# Designing a minibinder for a DUF3135 protein

The starting design is a 71-residue minibinder that lays two helices against a mostly helical bacterial target, a DUF3135 domain-containing protein.

Target sequence: MQPHTKRQFSPDELSERARRHAMKSRENLQVASRLLELFPQILRSLKKSVSGKGARADREALIHPEYQSKVDQYIQVLGEGLEARIQFETHRMMLQAMQSQNAFHRVLQQKRFSNNPLK

Starting design: FRAFIRRLGRLEPEAFALVDDIVDDPERQRALRDLIGRKVEEAIEELLRRVNEFLDIVAGGFGRDRDRDRD

Predicted complex (target, then binder):
């Protein structure tokens, strides 16, 4: 694959990609926020299910596979959400740049096709 | 965790390739590269901040929230 080929992306293609990334970002960041809110509940529930008390129960709940799975899920969902946000902003900026370039080229063509001899 | 920091940092070269393919003005290319770099840095900082908030909640749950639930 040659990244330097002058491949023309349509404005519609960039817009669709940007929309998908924006939706992904919003959804993931909302899920991450809900997971964060659930961690105290998850920890309390796991502490009740272990046979220890006090600090021992706390330590055993933190190493519990279910708790560790939720920690991993939080990191994954958050990281993917931030990644999607960057992709959204990048594609949006590219769309704006393409539209600005197309408008500039149209103005130049209009000046060439003008039958205005005042040029 | 560190894997995501590296993934966020890799978005810079990928986005720069798109800038080079789409934008024909060198000055605009530089401006867009600078903006993309700032956005990647902001995202890495936000990832670190939110993970640290998570760690504070876990630590607080052991000392603060647990004791209040008893009392």
């Amino acid at each position: 694959m040659q990244p330097h080929t002058k491949r023309q992306f349509s404005p519609d293609e960039l817009s669709e990609r940007a929309r998908r990334h924006a939706m992904k970002s919003r959804e993931n960041l909302q899920v991450a926020s809900r997971l964060l809110e659930l961690f105290p509940q998850i920890l309390r529930s796991l502490k009740k299910s272990v046979s220890g008390k006090g600090a021992r129960a706390d330590r055993e709940a933190l190493i519990h596979p279910e708790y560790q799975s939720k920690v991993d899920q939080y990191i994954q969902v958050l990281g993917e959400g931030l990644e999607a946000r960057i992709q959204f902003e990048t594609h949006r900026m590219m769309l704006q740049a393409m539209q600005s370039q197309n408008a500039f080229h149209r103005v130049l063509q209009q000046k060439r096709f003008s039958n205005n001899p005042l040029k | 965790f560190r894997a995501f920091i590296r993934r966020l940092g890799r978005l810079e070269p990928e986005a720069f390739a798109l800038v080079d393919d789409i934008v024909d003005d060198p000055e605009r290319q530089r401006a867009l590269r600078d903006l993309i770099g700032r956005k990647v840095e902001e995202a890495i900082e936000e990832l670190l901040r939110r993970v640290n908030e998570f760690l504070d909640i876990v630590a607080g749950g052991f000392g603060r929230d647990r004791d209040r639930d008893r009392d």

Along the binder's first helix, L8 and L11 cover target L82 and I86, while I22 nestles among target F9, L14, M94 and M98. The second helix runs back from target M93 toward L36 and L62. Binder R7 and E46 form salt bridges with target E83 and R85, respectively.

All structures and binding outcomes here are computed predictions, not measurements. Each variant is compared with the parent sequence, the best design so far, and mutations always refer to the binder.

## 1. What does L47V + F62Y + D69N do?

Predicted binding is weaker, so the parent sequence stays. In the parent, binder L47 rests on target L78 and L82, and binder F62 on target D58 and L62. Valine may be too short for the first patch, but the variant cannot be placed reliably, leaving the cause open.

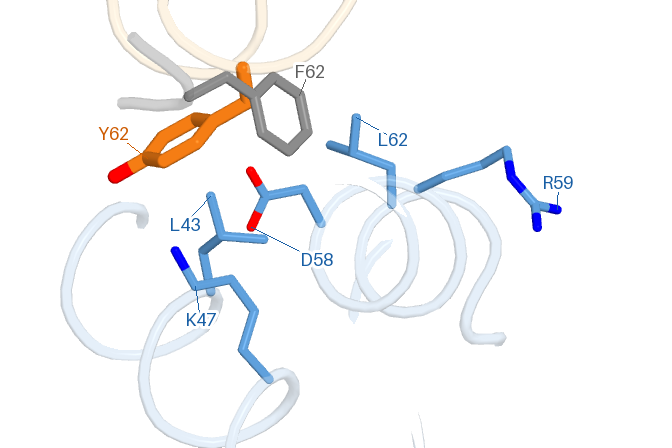
F62Y laid onto the parent's pose near target D58 and L62, with the old side chain gray, the new one orange and target residues blue. Each close-up shows one of several predicted models, with close polar atoms joined by dashes; the text goes by what most predictions agree on, which may be fewer bonds.

## 2. How does F4H + R7E + E14K fare?

It is predicted to be tolerated, without gain, and is not kept. The new histidine retains most of the phenylalanine's contacts, including target I75 and G79. R7E removes the salt bridge to target E83, which therefore looks dispensable, though a new hydrogen bond from binder D24 to target H105 may compensate.

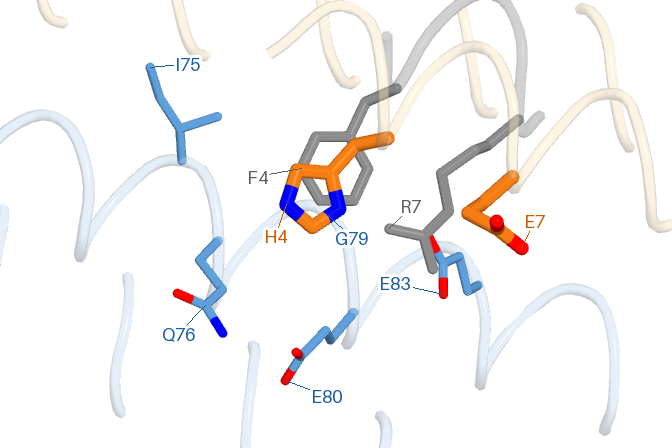
F4H and R7E beside target I75, G79 and E83.

## 3. What follows from A17R + E46P + F62A + R66K?

This is predicted to be very damaging and is dropped. No dependable pose emerges. Proline removes binder E46's salt bridge to target R85 and probably distorts the second helix, since it cannot donate a backbone hydrogen bond. F62A also strips away a ring that lay against target L62.

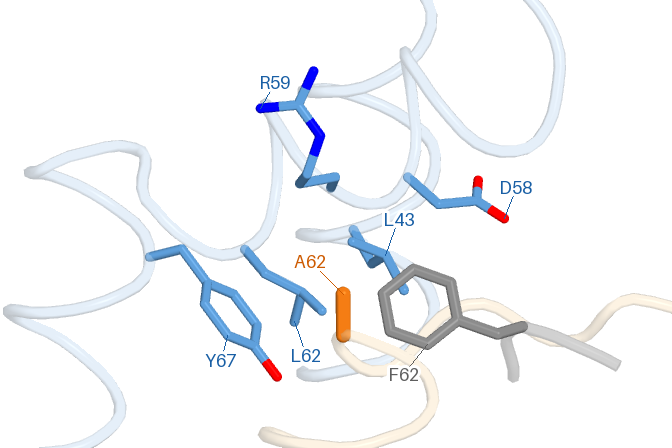
F62A laid onto the parent's pose near target D58 and L62.

## 4. Does A15L change anything?

A15L is predicted to be advantageous and enters the parent sequence. Alanine hardly reaches target T90, whereas leucine packs against it. As the only mutation, it earns the credit, probably by filling a gap with nonpolar surface while still suiting a helix.

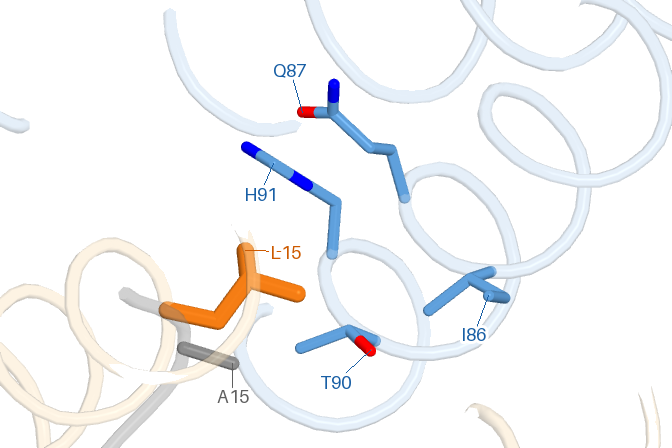
A15L beside target I86, Q87, T90 and H91.

## 5. What about L15V + R28H + R50V + I57V?

Predicted binding is much weaker, and the variant is discarded. The valines shorten binder side chains that meet target T90 (from L15), L78 (from R50), and L36 and P40 (from I57). Valine also favors helices less than these residues do. Without a trustworthy pose, both explanations remain tentative.

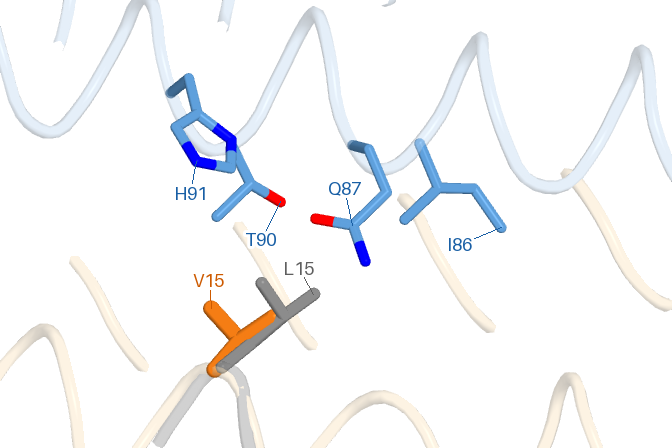
L15V beside target Q87, T90 and H91.

## 6. Where does L18I + D24S + L47P lead?

It gives a far poorer predicted binder, so the parent stands. Binder I18 keeps target F9 and M94 but loses H91, and the serine at 24 lacks the backbone hydrogen bond to target Q101. The proline loses target L78 and may kink the second helix. Any of these could contribute.

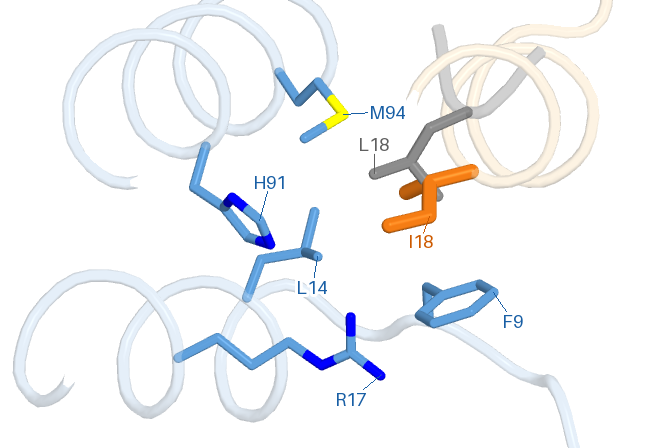
L18I among target F9, H91 and M94.

## 7. How does A17E + L32Y + D69V compare?

The combination is predicted to be helpful and is carried forward. Leucine at binder position 32 lay on target M93, while tyrosine spreads across M93, M94 and A97. Flexible methionines mold well around aromatic rings, making this a plausible source of the gain. However, binder E17 and D21 also engage the target's N-terminal stretch. Position 69 makes no lasting contact either way.

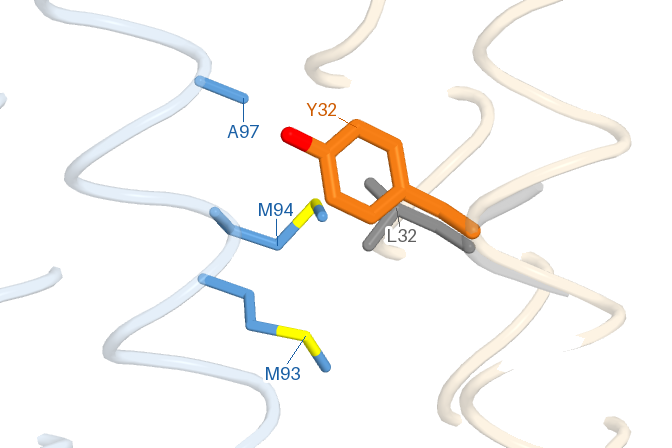
L32Y against target M93, M94 and A97.

## 8. What happens with K39L + A43Q + L47F?

Predicted binding is stronger, and this becomes the parent sequence. Binder F47 keeps target L78 and L82 and extends to I75 and G79, where the absence of a side chain leaves room for a ring. Binder Q43 adds a hydrogen bond to target R85, and binder L39 trades a salt bridge with target E89 for packing on I86. Fuller coverage of this hydrophobic stripe probably helps, though no mutation is isolated.

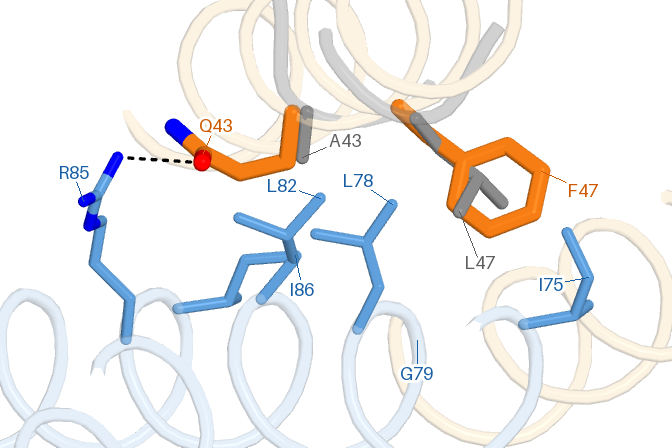
L47F and A43Q along target I75, L78, G79, L82, R85 and I86.

## 9. What does L15D + D21E + I22M bring?

It is predicted to be severely damaging and is set aside. Binder D15 hydrogen-bonds to target Q87, but puts a charge where leucine covered T90, and shielding a charge from water is costly. Binder E21 loses the salt bridge that aspartate made with target R7. Binder M22 gives up target L14 and the backbone hydrogen bond to Q101.

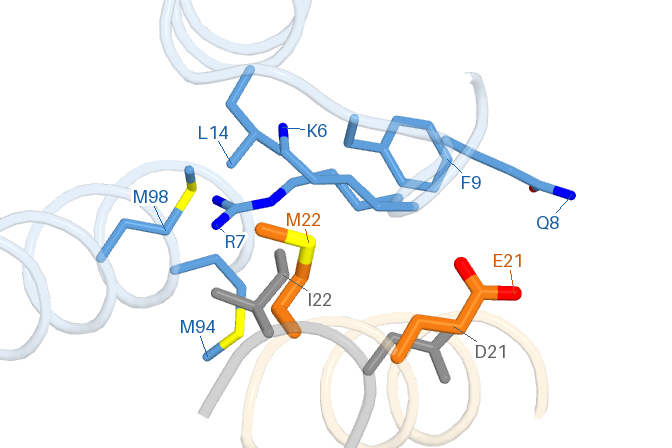
I22M and D21E near target K6, R7, F9, L14, M94 and M98.

## 10. How does the design respond to F54L + G61E + F62T + R64L?

The result is a better predicted binder and the new parent sequence. Binder L54 touches the same target residues as phenylalanine: L36, F39, V71 and Y74. Where glycine offered only backbone, binder E61 packs along target P40, L43 and R44 and forms a salt bridge with R44. Binder T62 covers less than the ring did, and L64 just grazes the target. The glutamate is an appealing explanation, but the gain belongs to the set.

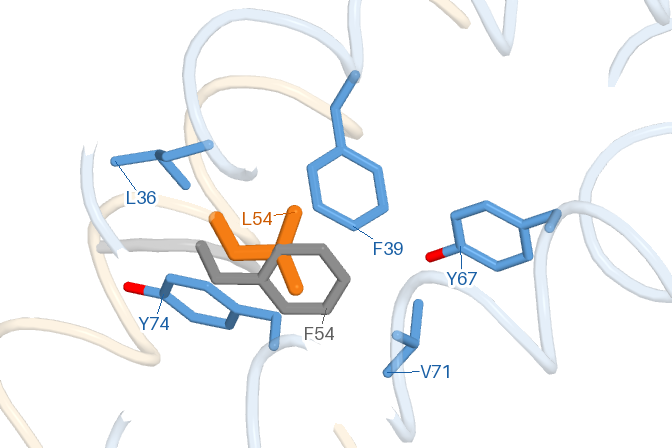
F54L among target L36, F39, V71 and Y74.

## 11. What is the effect of I22V + R30A + R50G?

It is predicted to be harmless, and the parent is retained. Binder V22 loses target L14 but keeps F9, M94, M98 and the hydrogen bond to Q101. R50G sacrifices packing on target L78, yet removes a positive charge close to target R85, which now pairs with binder E46. These effects may cancel. Binder position 30 stays clear of the target.

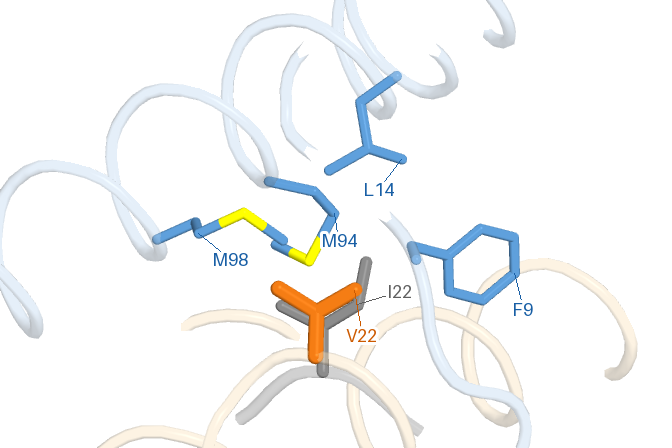
I22V among target F9, L14, M94 and M98.

## 12. And I22V + R33K + R50G?

Predicted binding is essentially unchanged, so the parent stays. The shared mutations give the same contacts as before, and binder position 33 has no steady partner as arginine or lysine. Even glycine at binder position 50 keeps the hydrogen bond to target Y74, because it comes from the backbone.

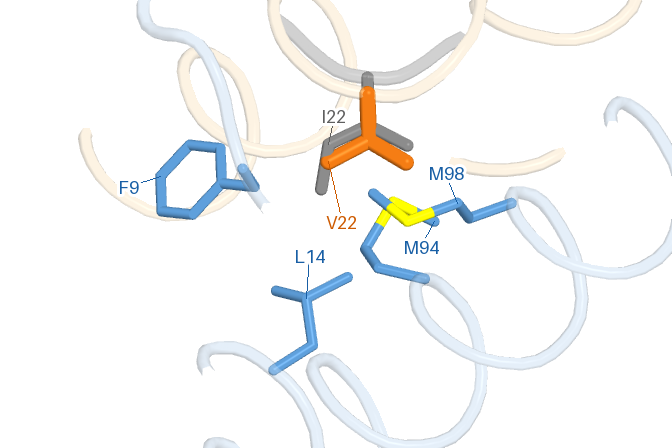
I22V in this variant, near target F9, L14, M94 and M98.

## 13. What comes of I36Q + Q43I + R50Y?

The set is predicted to be very harmful and is not adopted. Binder Q36 replaces nonpolar packing on target T90 with a hydrogen bond. Binder I43 does the reverse at target R85, and Y50 still rests on target L78. The loss of binder D21's salt bridge and of F47's contact with target G79 suggests a subtly shifted fit.

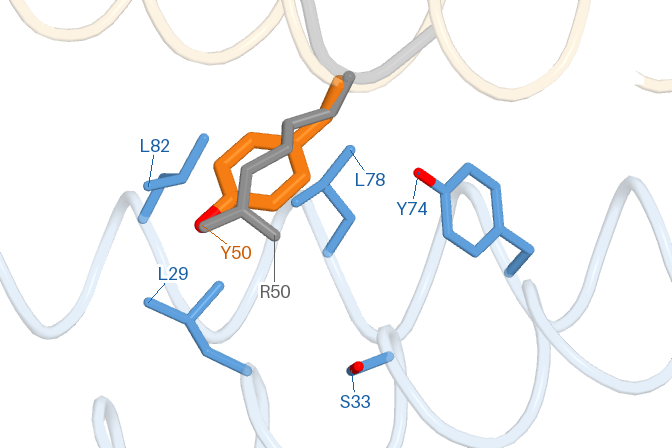
R50Y near target Y74, L78 and L82.

## 14. Does V23L + V51E + L64F make a difference?

It is predicted to be tolerated but no better, leaving the parent in place. Binder residue 23 moves from target M94 to A97, and position 51 only brushes the target before and after. Binder F64 gains target D58, R59 and L62, while D21's salt bridge disappears. Added contact at the edge need not bring a net benefit.

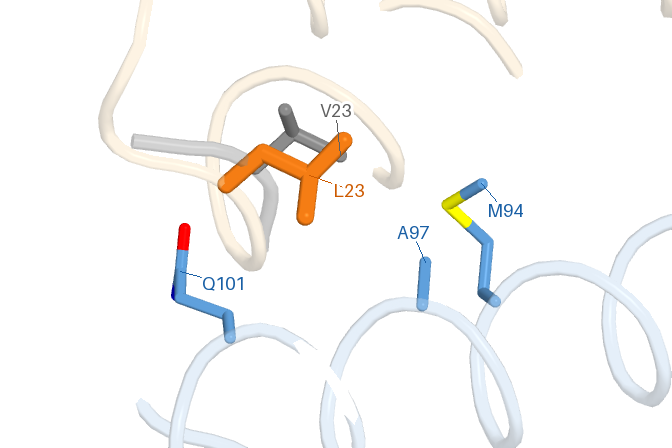
V23L near target M94, A97 and Q101.

## 15. How does D25Q + L54R + E61M + L64G turn out?

This is a poorer predicted binder and is left behind. Binder R54 brings a charge into the hydrophobic pocket around target L36 and F39 and loses V71, a likely penalty. Binder M61 abandons the glutamate's contacts, including the salt bridge to target R44. The other mutations remove only glancing contacts.

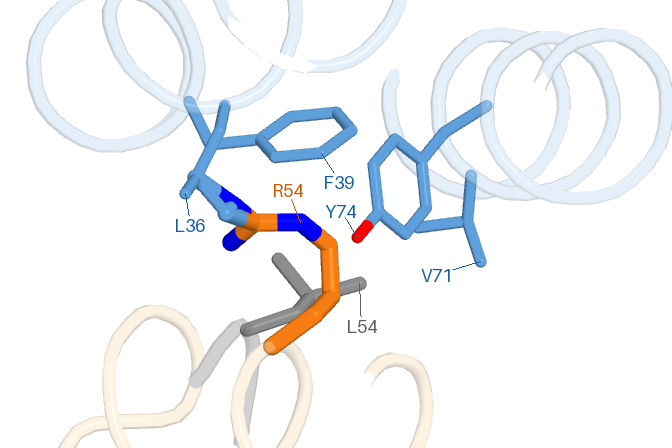
L54R among target L36, F39, V71 and Y74.

## 16. What does V19L + D21W + D24S do?

Predicted binding is far weaker, so the parent remains. Binder L19 scarcely meets target M94, which valine packed against. Binder W21 reaches target F9 but gives up K6 and R7. As in variant 6, D24S comes with loss of the hydrogen bond to target Q101, suggesting that aspartate helps position the binder's loop, though it is never changed alone.

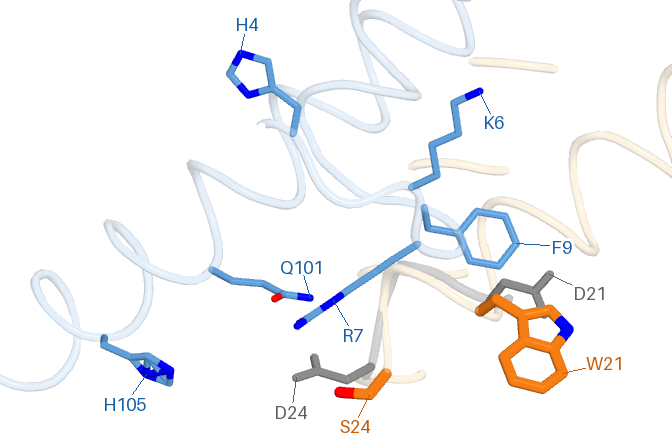
D21W and D24S near target K6, R7, F9 and Q101.

## 17. How does F4K + E17R + I36F + R50F fare?

It is predicted to be highly damaging and is not kept. Binder K4 exchanges packing on target G79 and L82 for a salt bridge with E80, while R17 finds no steady partner. Binder F36 still meets target T90, and F50 packs on target Y74 and L78. The contacts do not clearly explain so large a drop, but like variant 13, this one replaces I36 and puts a ring at 50.

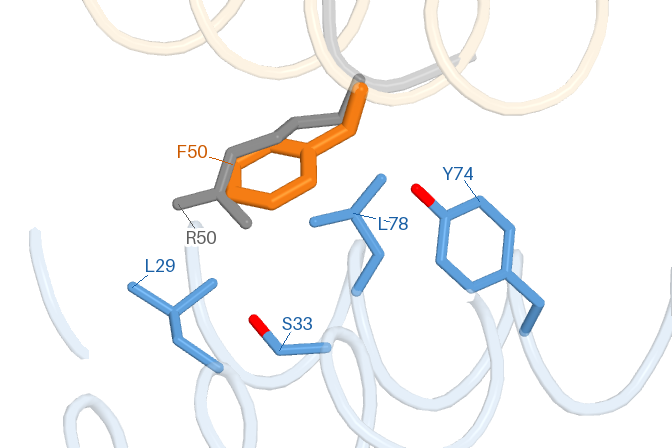
R50F near target L29, S33, Y74 and L78.

## 18. What about F1A + D20I + D21T + E61T?

The combination is predicted to be harmless, with no gain, and the parent stands. Binder positions 1 and 20 had little contact to lose. Binder T21 forfeits the salt bridge to target R7, and binder T61 the one to target R44, while keeping L43 and the backbone hydrogen bond to K47. Neither bridge appears essential, so their loss alone probably does not explain the earlier declines.

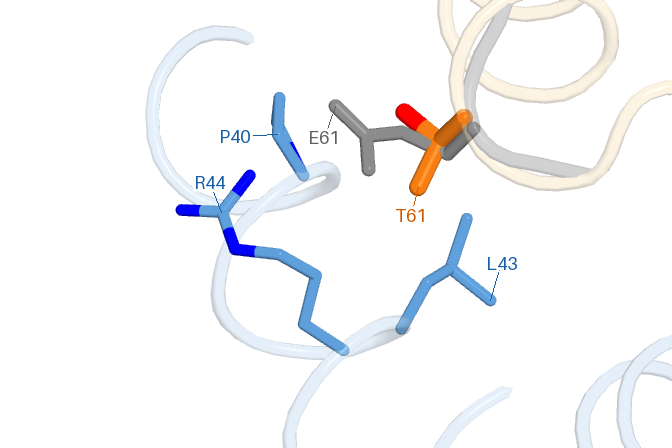
E61T beside target P40, L43 and R44.

## What this target wants from a binder

The best design is variant 10, a far better predicted binder than the starting design, with a confidently modelled interface. It carries A15L + A17E + L32Y + K39L + A43Q + L47F + F54L + G61E + F62T + R64L + D69V.

Final sequence: FRAFIRRLGRLEPELFELVDDIVDDPERQRAYRDLIGRLVEEQIEEFLRRVNELLDIVAGETGLDRDRVRD

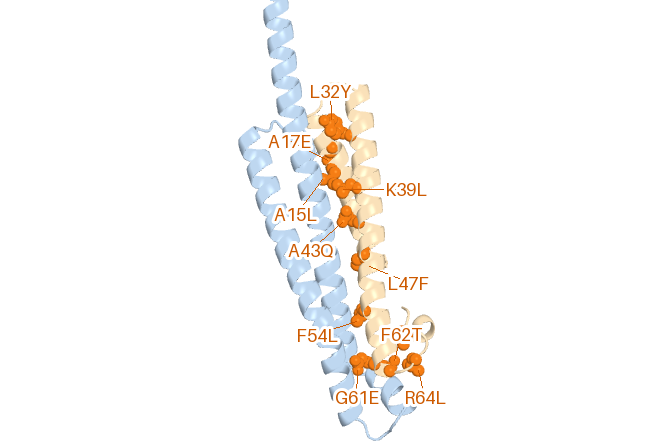
The final complex, with the target pale blue, the binder pale orange and side chains that differ from the start as orange spheres.

The predictions favor continuous nonpolar coverage of the target's helices. The clearest case is leucine at binder position 15, against target T90. Supported in combination are aromatic side chains at binder 32, over target M93 and M94, and at 47, over target I75 to L82. Binder 54 appears to need a hydrophobic residue for the pocket around target L36 and F39. At binder 22, isoleucine or valine suits the cluster of target F9, M94 and M98, and I36 is worth keeping against target T90.

Among polar residues, the predictions favor retaining binder D24 by target Q101 and Q43 by target R85. Salt bridges from binder positions 7, 21 and 61 seem negotiable. Although these changes are only tested in groups, the predictions argue against proline in the second helix, charges at binder 15 or 54, and rings at 50.